User: The target is small ribosomal subunit protein bS6.

Target sequence: MRKYEVMYIIRPNIDEESKKAVIERFNNVLTSNGAEITGTKDWGKRRLAYEINDFRDGFYQIVNVQSDAAAVQEFDRLAKISDDIIRHIVVKEEE

Starting nanobody, numbered sequentially along the chain: QVQLVESGGGLVQPGRSLRLSCAASGYTGTIYWMAWYRQAPGKQRELVASIDYDGNTNYADSVKGRFTISRDNGKNTVYLQMNSLKPEDTAVYYCNVNDEGYWGQGTQVTVSS

Co-folded model of the target and the binder:
């Protein structure tokens, strides 16, 4: 098992209840695939480094996990097809 | 505290090249984005190029094909290779990390005959 950090950005035109549901959904994707969530951080609403079509900002979430690669691969697959996730980055932590 | 130090600017003739660098020190955590902005006198600061942790890049239309952004994740350093410089590229160039509101002093680029 390895340490990973997952950063993802939720679309800005989302109400608070729906945003919470997205966060819960993607946490469950990780835990259902064998990950242990070791920390989370809500960075709040931030501007994007560049405009992505209809979006100039979004809600940043950071999740630290300990898992096999399978959990982060499934997160990656589902995030890519989600209408609510506009960007995500998976960082494999050294050590 | 976080410090951003830009370097590599100068006075050059049109058609020449410069390479900018920016080191981010004192930053704790992962730098997911690094970017170059520029600001010419009397104008608003504009995004020039950005690069994410995975190496995906984005460029302003005015610099596409001439400028190349790159990064060294191990040193928290971002670079801008600026080829075929034009007078319109004259500005103070700033780097930025994670779209945070901290800015360094910038580095002046002047392209003039």
């Amino acid at each position: 098992m390895r340490k990973y950090e997952v950063m993802y950005i939720i679309r800005p035109n989302i109400d608070e209840e729906s945003k919470k549901a997205v966060i819960e959904r993607f946490n469950n994707v990780l835990t259902s695939n064998g990950a242990e969530i070791t920390g989370t951080k809500d960075w709040g609403k931030r501007r994007l480094a560049y405009e992505i079509n209809d979006f100039r900002d979004g809600f940043y979430q950071i999740v630290n996990v300990q898992s096999d690669a399978a959990a982060v691969q499934e997160f990656d697959r589902l995030a890519k097809i989600s209408d609510d996730i506009i960007r995500h980055i998976v960082v494999k932590e050294e050590e | 505290q976080v410090q951003l130090v830009e370097s590599g600017g100068g006075l050059v003739q049109p058609g020449r090249s410069l390479r900018l660098s920016c080191a981010a020190s004192g930053y704790t955590g992962t730098i997911y984005w690094m970017a170059w902005y520029r600001q010419a006198p009397g104008k608003q600061r504009e995004l020039v190029a950005s690069i994410d942790y995975d190496g995906n890049t984005n460029y302003a239309d005015s610099v596409k094909g001439r400028f190349t952004i790159s990064r060294d994740n191990g040193k928290n350093t971002v670079y801008l290779q600026m080829n075929s410089l034009k007078p319109e590229d004259t500005a103070v160039y700033y780097c930025n990390v994670n779209d945070e509101g901290y800015w360094g002093q910038g580095t002046q680029v002047t392209v003039s005959s």

Reply: All structures and binding outcomes here are predictions from modeled interfaces, not measurements.

User: What does Y53H do in the nanobody's CDR2?

Reply: It is predicted to destabilize the complex. Binder Tyr53 lies against target Ile89 and Val91, and with histidine the binder has no reliable placement. A smaller, more polar ring probably suits those hydrophobic side chains less well. The starting design remains the template.

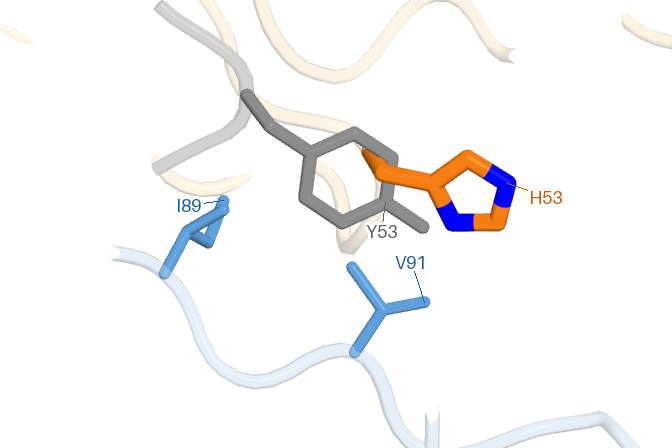
Y53H beside target Ile89 and Val91, with the old side chain gray, the new one orange and target residues blue. In every panel, a dashed line is a polar contact in that particular model; the text counts only contacts that most of the models share.

User: What about N58Q+E100I, in CDR2 and CDR3?

Reply: This pair is predicted to destabilize the complex greatly. In the template, Asn58 touches target Tyr50 and Glu100 forms a salt bridge with target Arg46. Isoleucine cannot supply that charge, a plausible cost, but the variant's pose is uncertain and the two effects cannot be separated.

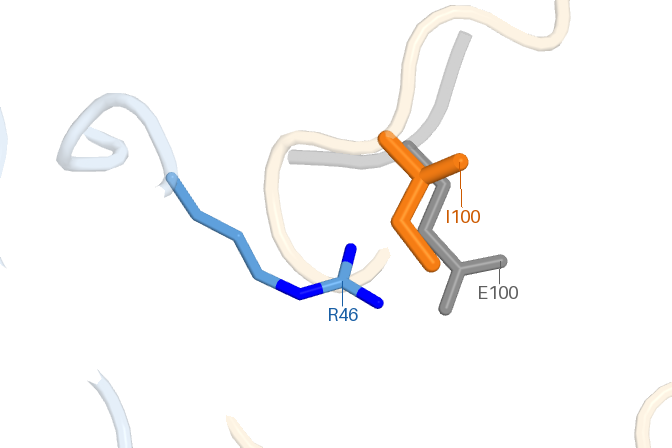
E100I near target Arg46, with the variant laid onto the template's pose.

User: How does Y32Q in CDR1 fare?

Reply: Strong destabilization is predicted. Binder Tyr32 hydrogen-bonds to target Glu5 while resting against Met7, Trp43 and Ile89 on the target's strands. Glutamine can form hydrogen bonds but lacks the broad aromatic face, which may be why no dependable pose emerges.

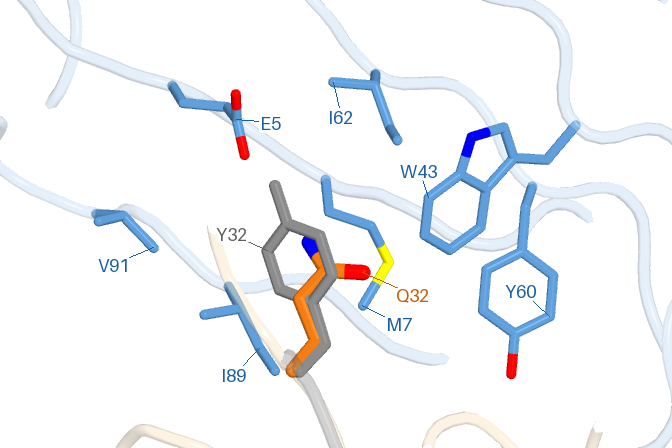
Y32Q laid onto the template's pose, among target residues including Glu5, Met7, Trp43 and Ile89.

User: And I31P, next door?

Reply: The complex is predicted to be less stable. Binder Ile31 has no lasting contact with the target, so contacts do not explain this, and the variant's placement is unclear. Proline restricts the backbone and might disturb binder Thr30 and Tyr32, which both hydrogen-bond to target Glu5.

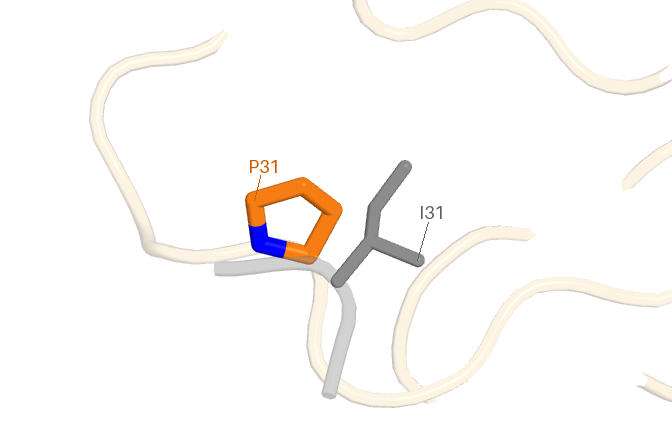
I31P, with no target residue close enough to be drawn.

User: What happens with Y53S+D99E, in CDR2 and CDR3?

Reply: Together they are predicted to destabilize the complex severely, and the binding geometry is unresolved. Serine offers little to replace Tyr53's contact with target Ile89 and Val91. Binder Asp99 touches target Arg47 and hydrogen-bonds to its backbone, and glutamate keeps the charge but holds it farther out. Either change could be responsible.

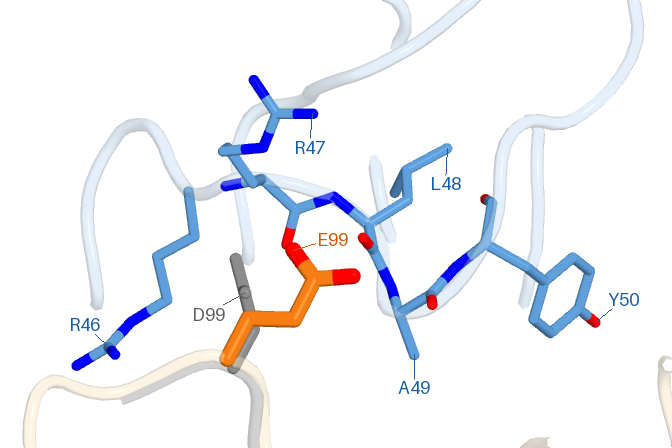
D99E laid onto the template's pose, beside the target stretch from Arg46 to Tyr50.

User: What of Y53N+N58Q, both in CDR2?

Reply: Again the prediction is a large destabilization, without a trustworthy pose. Asparagine puts a small polar group where tyrosine meets target Ile89 and Val91, while glutamine lengthens the side chain beside target Tyr50. A hydrophobic preference at binder position 53 would fit, though N58Q may contribute.

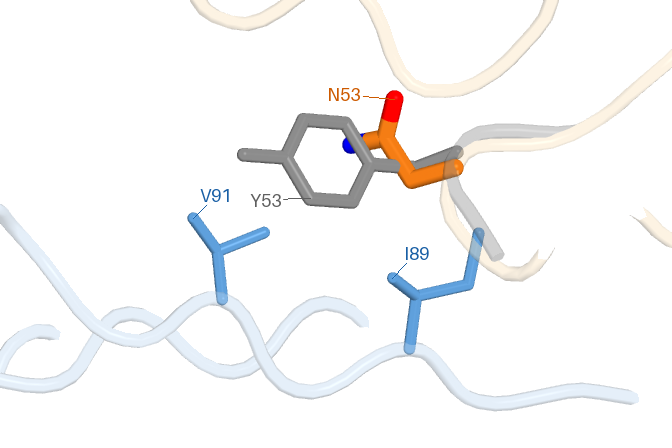
Y53N near target Ile89 and Val91, laid onto the template's pose.

User: How about Y27S+D54F, in CDR1 and CDR2?

Reply: They are predicted to destabilize the complex. Binder Tyr27 only grazes target Trp43, and Asp54 just brushes target Arg87 and Ile89. The variant removes a ring at one site and swaps a charge for a ring at the other. Its pose is uncertain, and such faint contacts explain little.

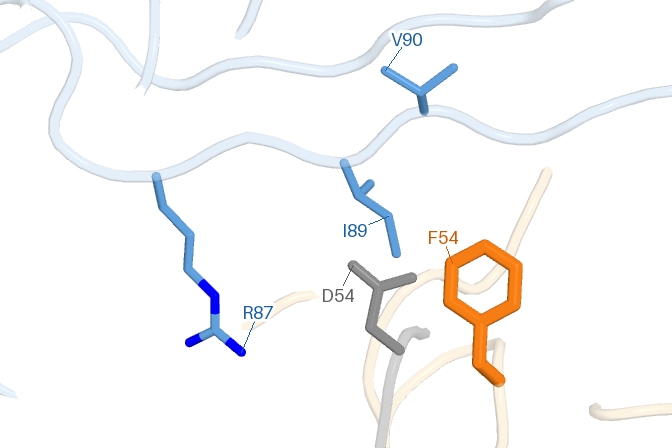
D54F beside target Arg87, Ile89 and Val90.

User: What does D52W do in CDR2?

Reply: It is predicted to stabilize the complex. Binder Asp52 forms a salt bridge with target Arg87. Tryptophan gives that up but spreads across target Met7, Ile9, Tyr60, Arg87 and Ile89, and binder Asp54 now settles against Ile89. Covering this largely hydrophobic patch appears to be worth more than the charge pair. This variant becomes the template.

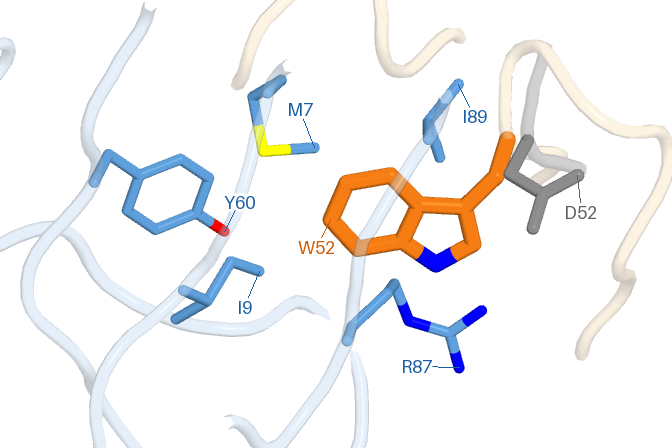
D52W among target Met7, Ile9, Tyr60, Arg87 and Ile89.

User: And W33I+G101A, in CDR1 and CDR3?

Reply: The predicted result is a much more stable complex. Binder Trp33 leans on target Ala49 in the template, whereas Ile33 only skims target Tyr50. Neither glycine nor alanine at position 101 holds a steady contact.

The binder shifts, so Tyr32 reaches target Ile62, Asp99 meets target Ala49, and Trp52 hydrogen-bonds to target Tyr50 while leaving Tyr60. Less bulk at 33 may allow a better seating, or alanine may steady CDR3, but neither substitution is tested alone. Both carry forward into the template.

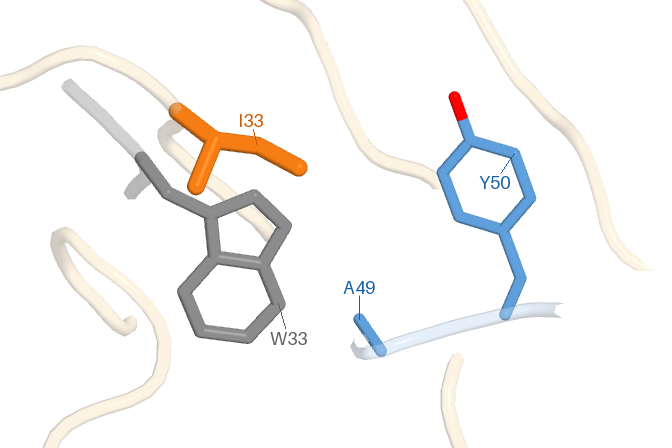
W33I beside target Ala49 and Tyr50.

User: What comes of W52Y+N98I, in CDR2 and CDR3?

Reply: A sharp loss of complex stability is predicted, with no well-defined pose. Binder Trp52 contacts target Met7, Ile9, Arg87 and Ile89 and hydrogen-bonds to Tyr50, and tyrosine's smaller ring may not span all that. Binder Asn98 has a backbone hydrogen bond with target Arg46, which a branched isoleucine might disturb indirectly. Their separate effects are unknown.

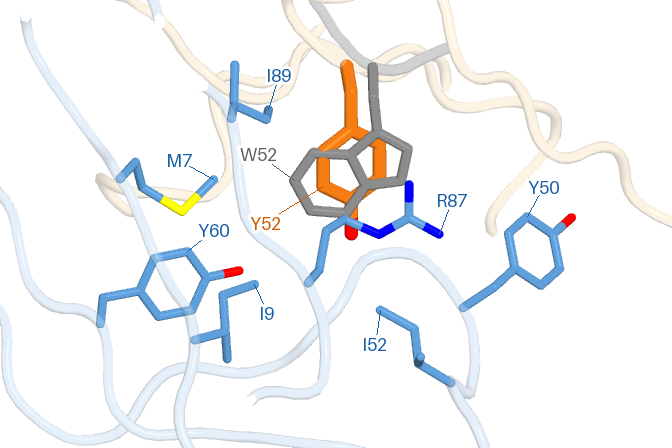
W52Y among target residues including Met7, Ile9, Tyr50, Arg87 and Ile89.

User: How does Y27W+Y53I, in CDR1 and CDR2, compare with the template?

Reply: It is predicted to stabilize the complex. Tyr27's faint touch on target Trp43 gives way to a tryptophan with no steady contact. Ile53 keeps target Ile89 but lets go of Val91, which binder Tyr32 picks up. Framework Tyr37 reaches target Ala49, and Asp54 trades its Ile89 contact for a salt bridge with target Arg87. Meanwhile Tyr32 leaves target Ile62 and Trp52 leaves target Ile9.

Isoleucine fits the idea that position 53 needs hydrophobic character more than a ring, although the gain belongs to the pair. This is the new template.

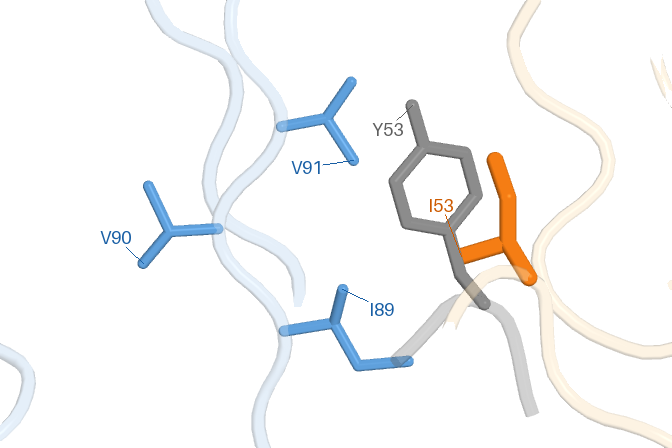
Y53I beside target Ile89, Val90 and Val91.

User: What about D99Y in CDR3?

Reply: It is predicted to destabilize the complex heavily. In this template, binder Asp99 nestles against target Arg46, Arg47, Leu48 and Tyr60, hydrogen-bonding to Tyr60 and the Ala49 backbone. Tyrosine keeps only Leu48, probably because a large neutral ring fits this polar niche poorly. Binder Trp52 regains target Ile9 and Tyr60 but loses its hydrogen bond to Tyr50, and Tyr37 leaves target Ala49.

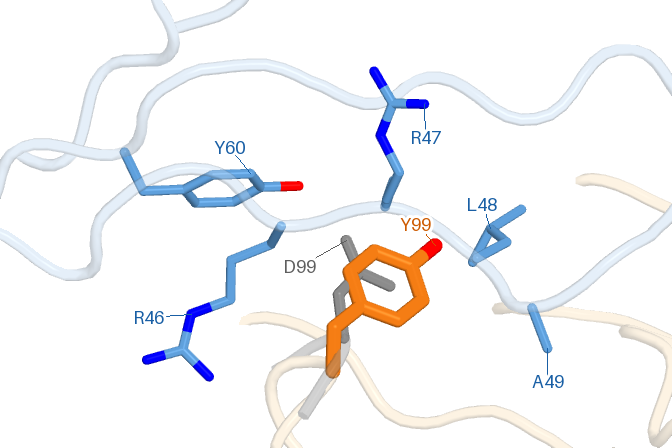
D99Y among target Arg46, Arg47, Leu48, Ala49 and Tyr60.

User: And D54L+E100W, in CDR2 and CDR3?

Reply: The prediction is a far less stable complex. Binder Asp54 pairs with target Arg87 and Glu100 with target Arg46. Neither hydrophobic replacement can form a salt bridge, and the variant cannot be placed reliably. The lost charges are a likely cause, though their shares are unclear.

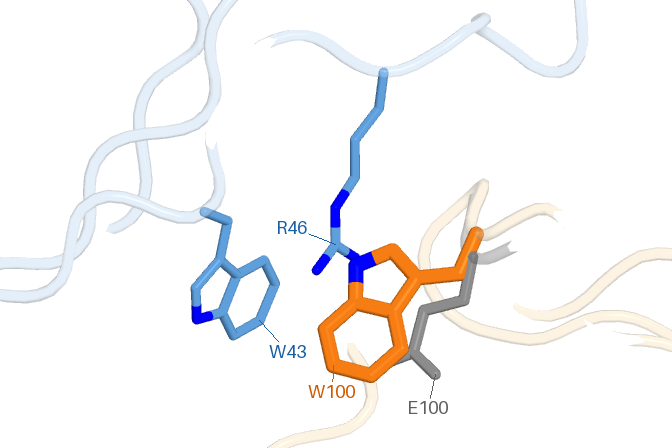
E100W near target Trp43 and Arg46, laid onto the template's pose.

User: What is the effect of W52K in CDR2?

Reply: Lysine is predicted to destabilize the complex substantially. Of Trp52's target partners, Met7, Tyr50, Arg87 and Ile89, it retains only Ile89. The binder moves, and Ile53 loses target Ile89, framework Leu47 loses target Ala49, and the salt bridge from Asp54 to target Arg87 breaks. New contacts from binder Tyr32, Ile33 and Asn98 apparently do not compensate. A thin, positive side chain seems ill suited to a hydrophobic patch bordered by arginine.

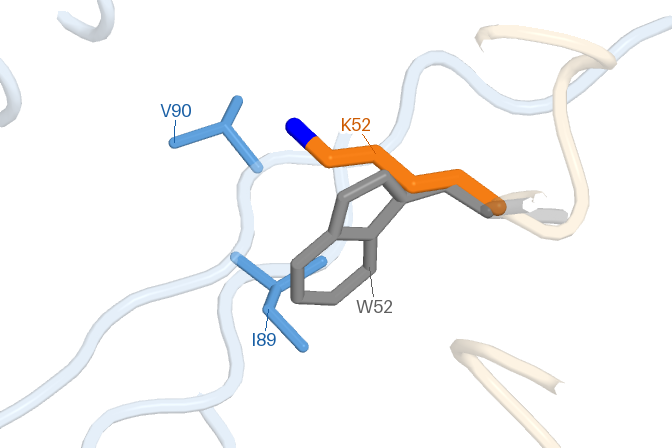
W52K near target Ile89 and Val90, with the old binder laid onto the new pose.

User: How does Y32T+D99L, in CDR1 and CDR3, turn out?

Reply: It is predicted to destabilize the complex markedly, leaving the pose in doubt. Threonine is probably too short to match Tyr32's hydrogen bond to target Glu5 and its reach over Met7, Trp43, Ile89 and Val91. Leucine lacks the carboxylate Asp99 offers to target Tyr60 and the Ala49 backbone. Both losses could matter.

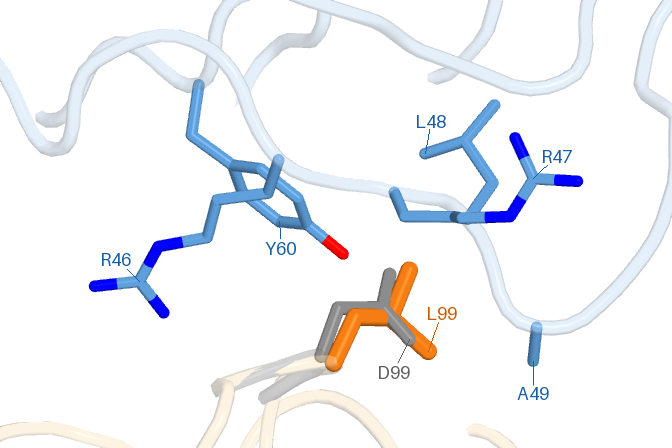
D99L laid onto the template's pose, beside target Arg46 through Ala49 and Tyr60.

User: What about D99N on its own?

Reply: Here too, a large destabilization is predicted. Binder Asn99 still lies along target Arg46, Arg47 and Leu48, keeps the hydrogen bonds to Tyr60 and the Ala49 backbone, and adds one to the Arg47 backbone. Binder Tyr32 gains target Ile62, while Tyr37 loses target Ala49. These modest changes do not explain so large a drop. Negative charge near the two arginines may be what counts.

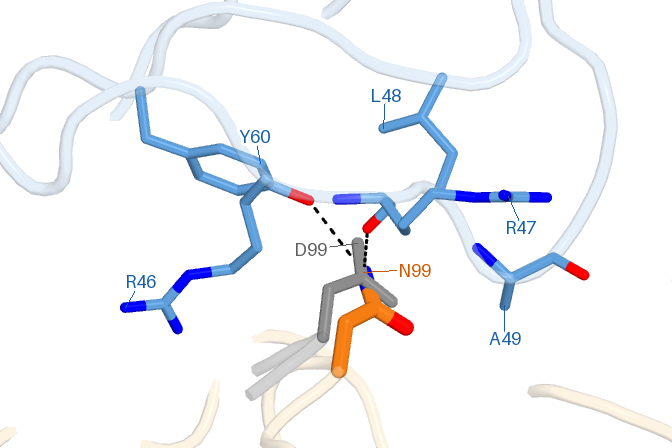
D99N among target Arg46, Arg47, Leu48, Ala49 and Tyr60.

User: And W52Q in CDR2?

Reply: Glutamine is predicted to leave the complex much less stable. It touches target Ile89 and hydrogen-bonds to the Val90 backbone, but abandons Trp52's contacts with Met7, Tyr50 and Arg87. As the binder shifts, Thr30 loses its hydrogen bond to target Glu5 and Tyr32 slips off Ile89 and Val91, though Tyr32, Ile33 and Asp54 find other contacts. Since glutamine is neutral, the missing broad ring is a likely problem shared with lysine.

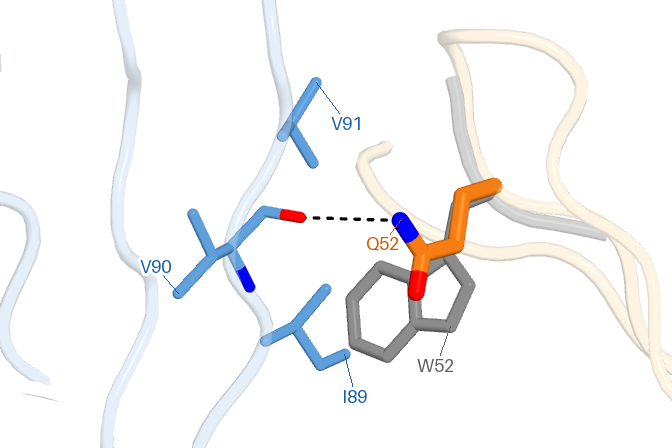
W52Q near target Ile89, Val90 and Val91, with the old binder laid onto the new pose.

User: Which design is best overall, and what does this target want from a binder?

Reply: The best carries Y27W+W33I+D52W+Y53I+G101A. It has a confidently modeled interface and is predicted to form a far more stable complex than the starting nanobody.

Final sequence: QVQLVESGGGLVQPGRSLRLSCAASGWTGTIYIMAWYRQAPGKQRELVASIWIDGNTNYADSVKGRFTISRDNGKNTVYLQMNSLKPEDTAVYYCNVNDEAYWGQGTQVTVSS

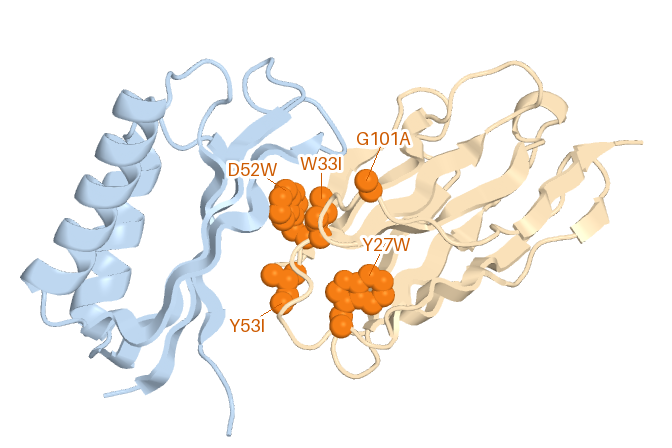
The whole final complex, with the target pale blue, the binder pale orange and the side chains that differ from the start as orange spheres.

The predictions favor large aromatics over the target's hydrophobic strand surface. Binder Tyr32 covers target Met7, Trp43, Ile89 and Val91 and joins Thr30 in hydrogen-bonding to Glu5. Binder Trp52 spans target Met7, Tyr50, Arg87 and Ile89, with a hydrophobic residue at 53 alongside.

Around that patch, they favor acidic side chains near the target's arginines: Asp99 against the Arg46 to Ala49 stretch and, with less direct evidence, Glu100 at Arg46 and Asp54 at Arg87. Trp27, Ile33 and Ala101 make little direct contact and are supported only as members of pairs.

The predictions argue against proline at binder position 31, smaller polar residues at 32 and 53, flexible polar or positive residues in place of Trp52, and replacing Asp99, even with asparagine.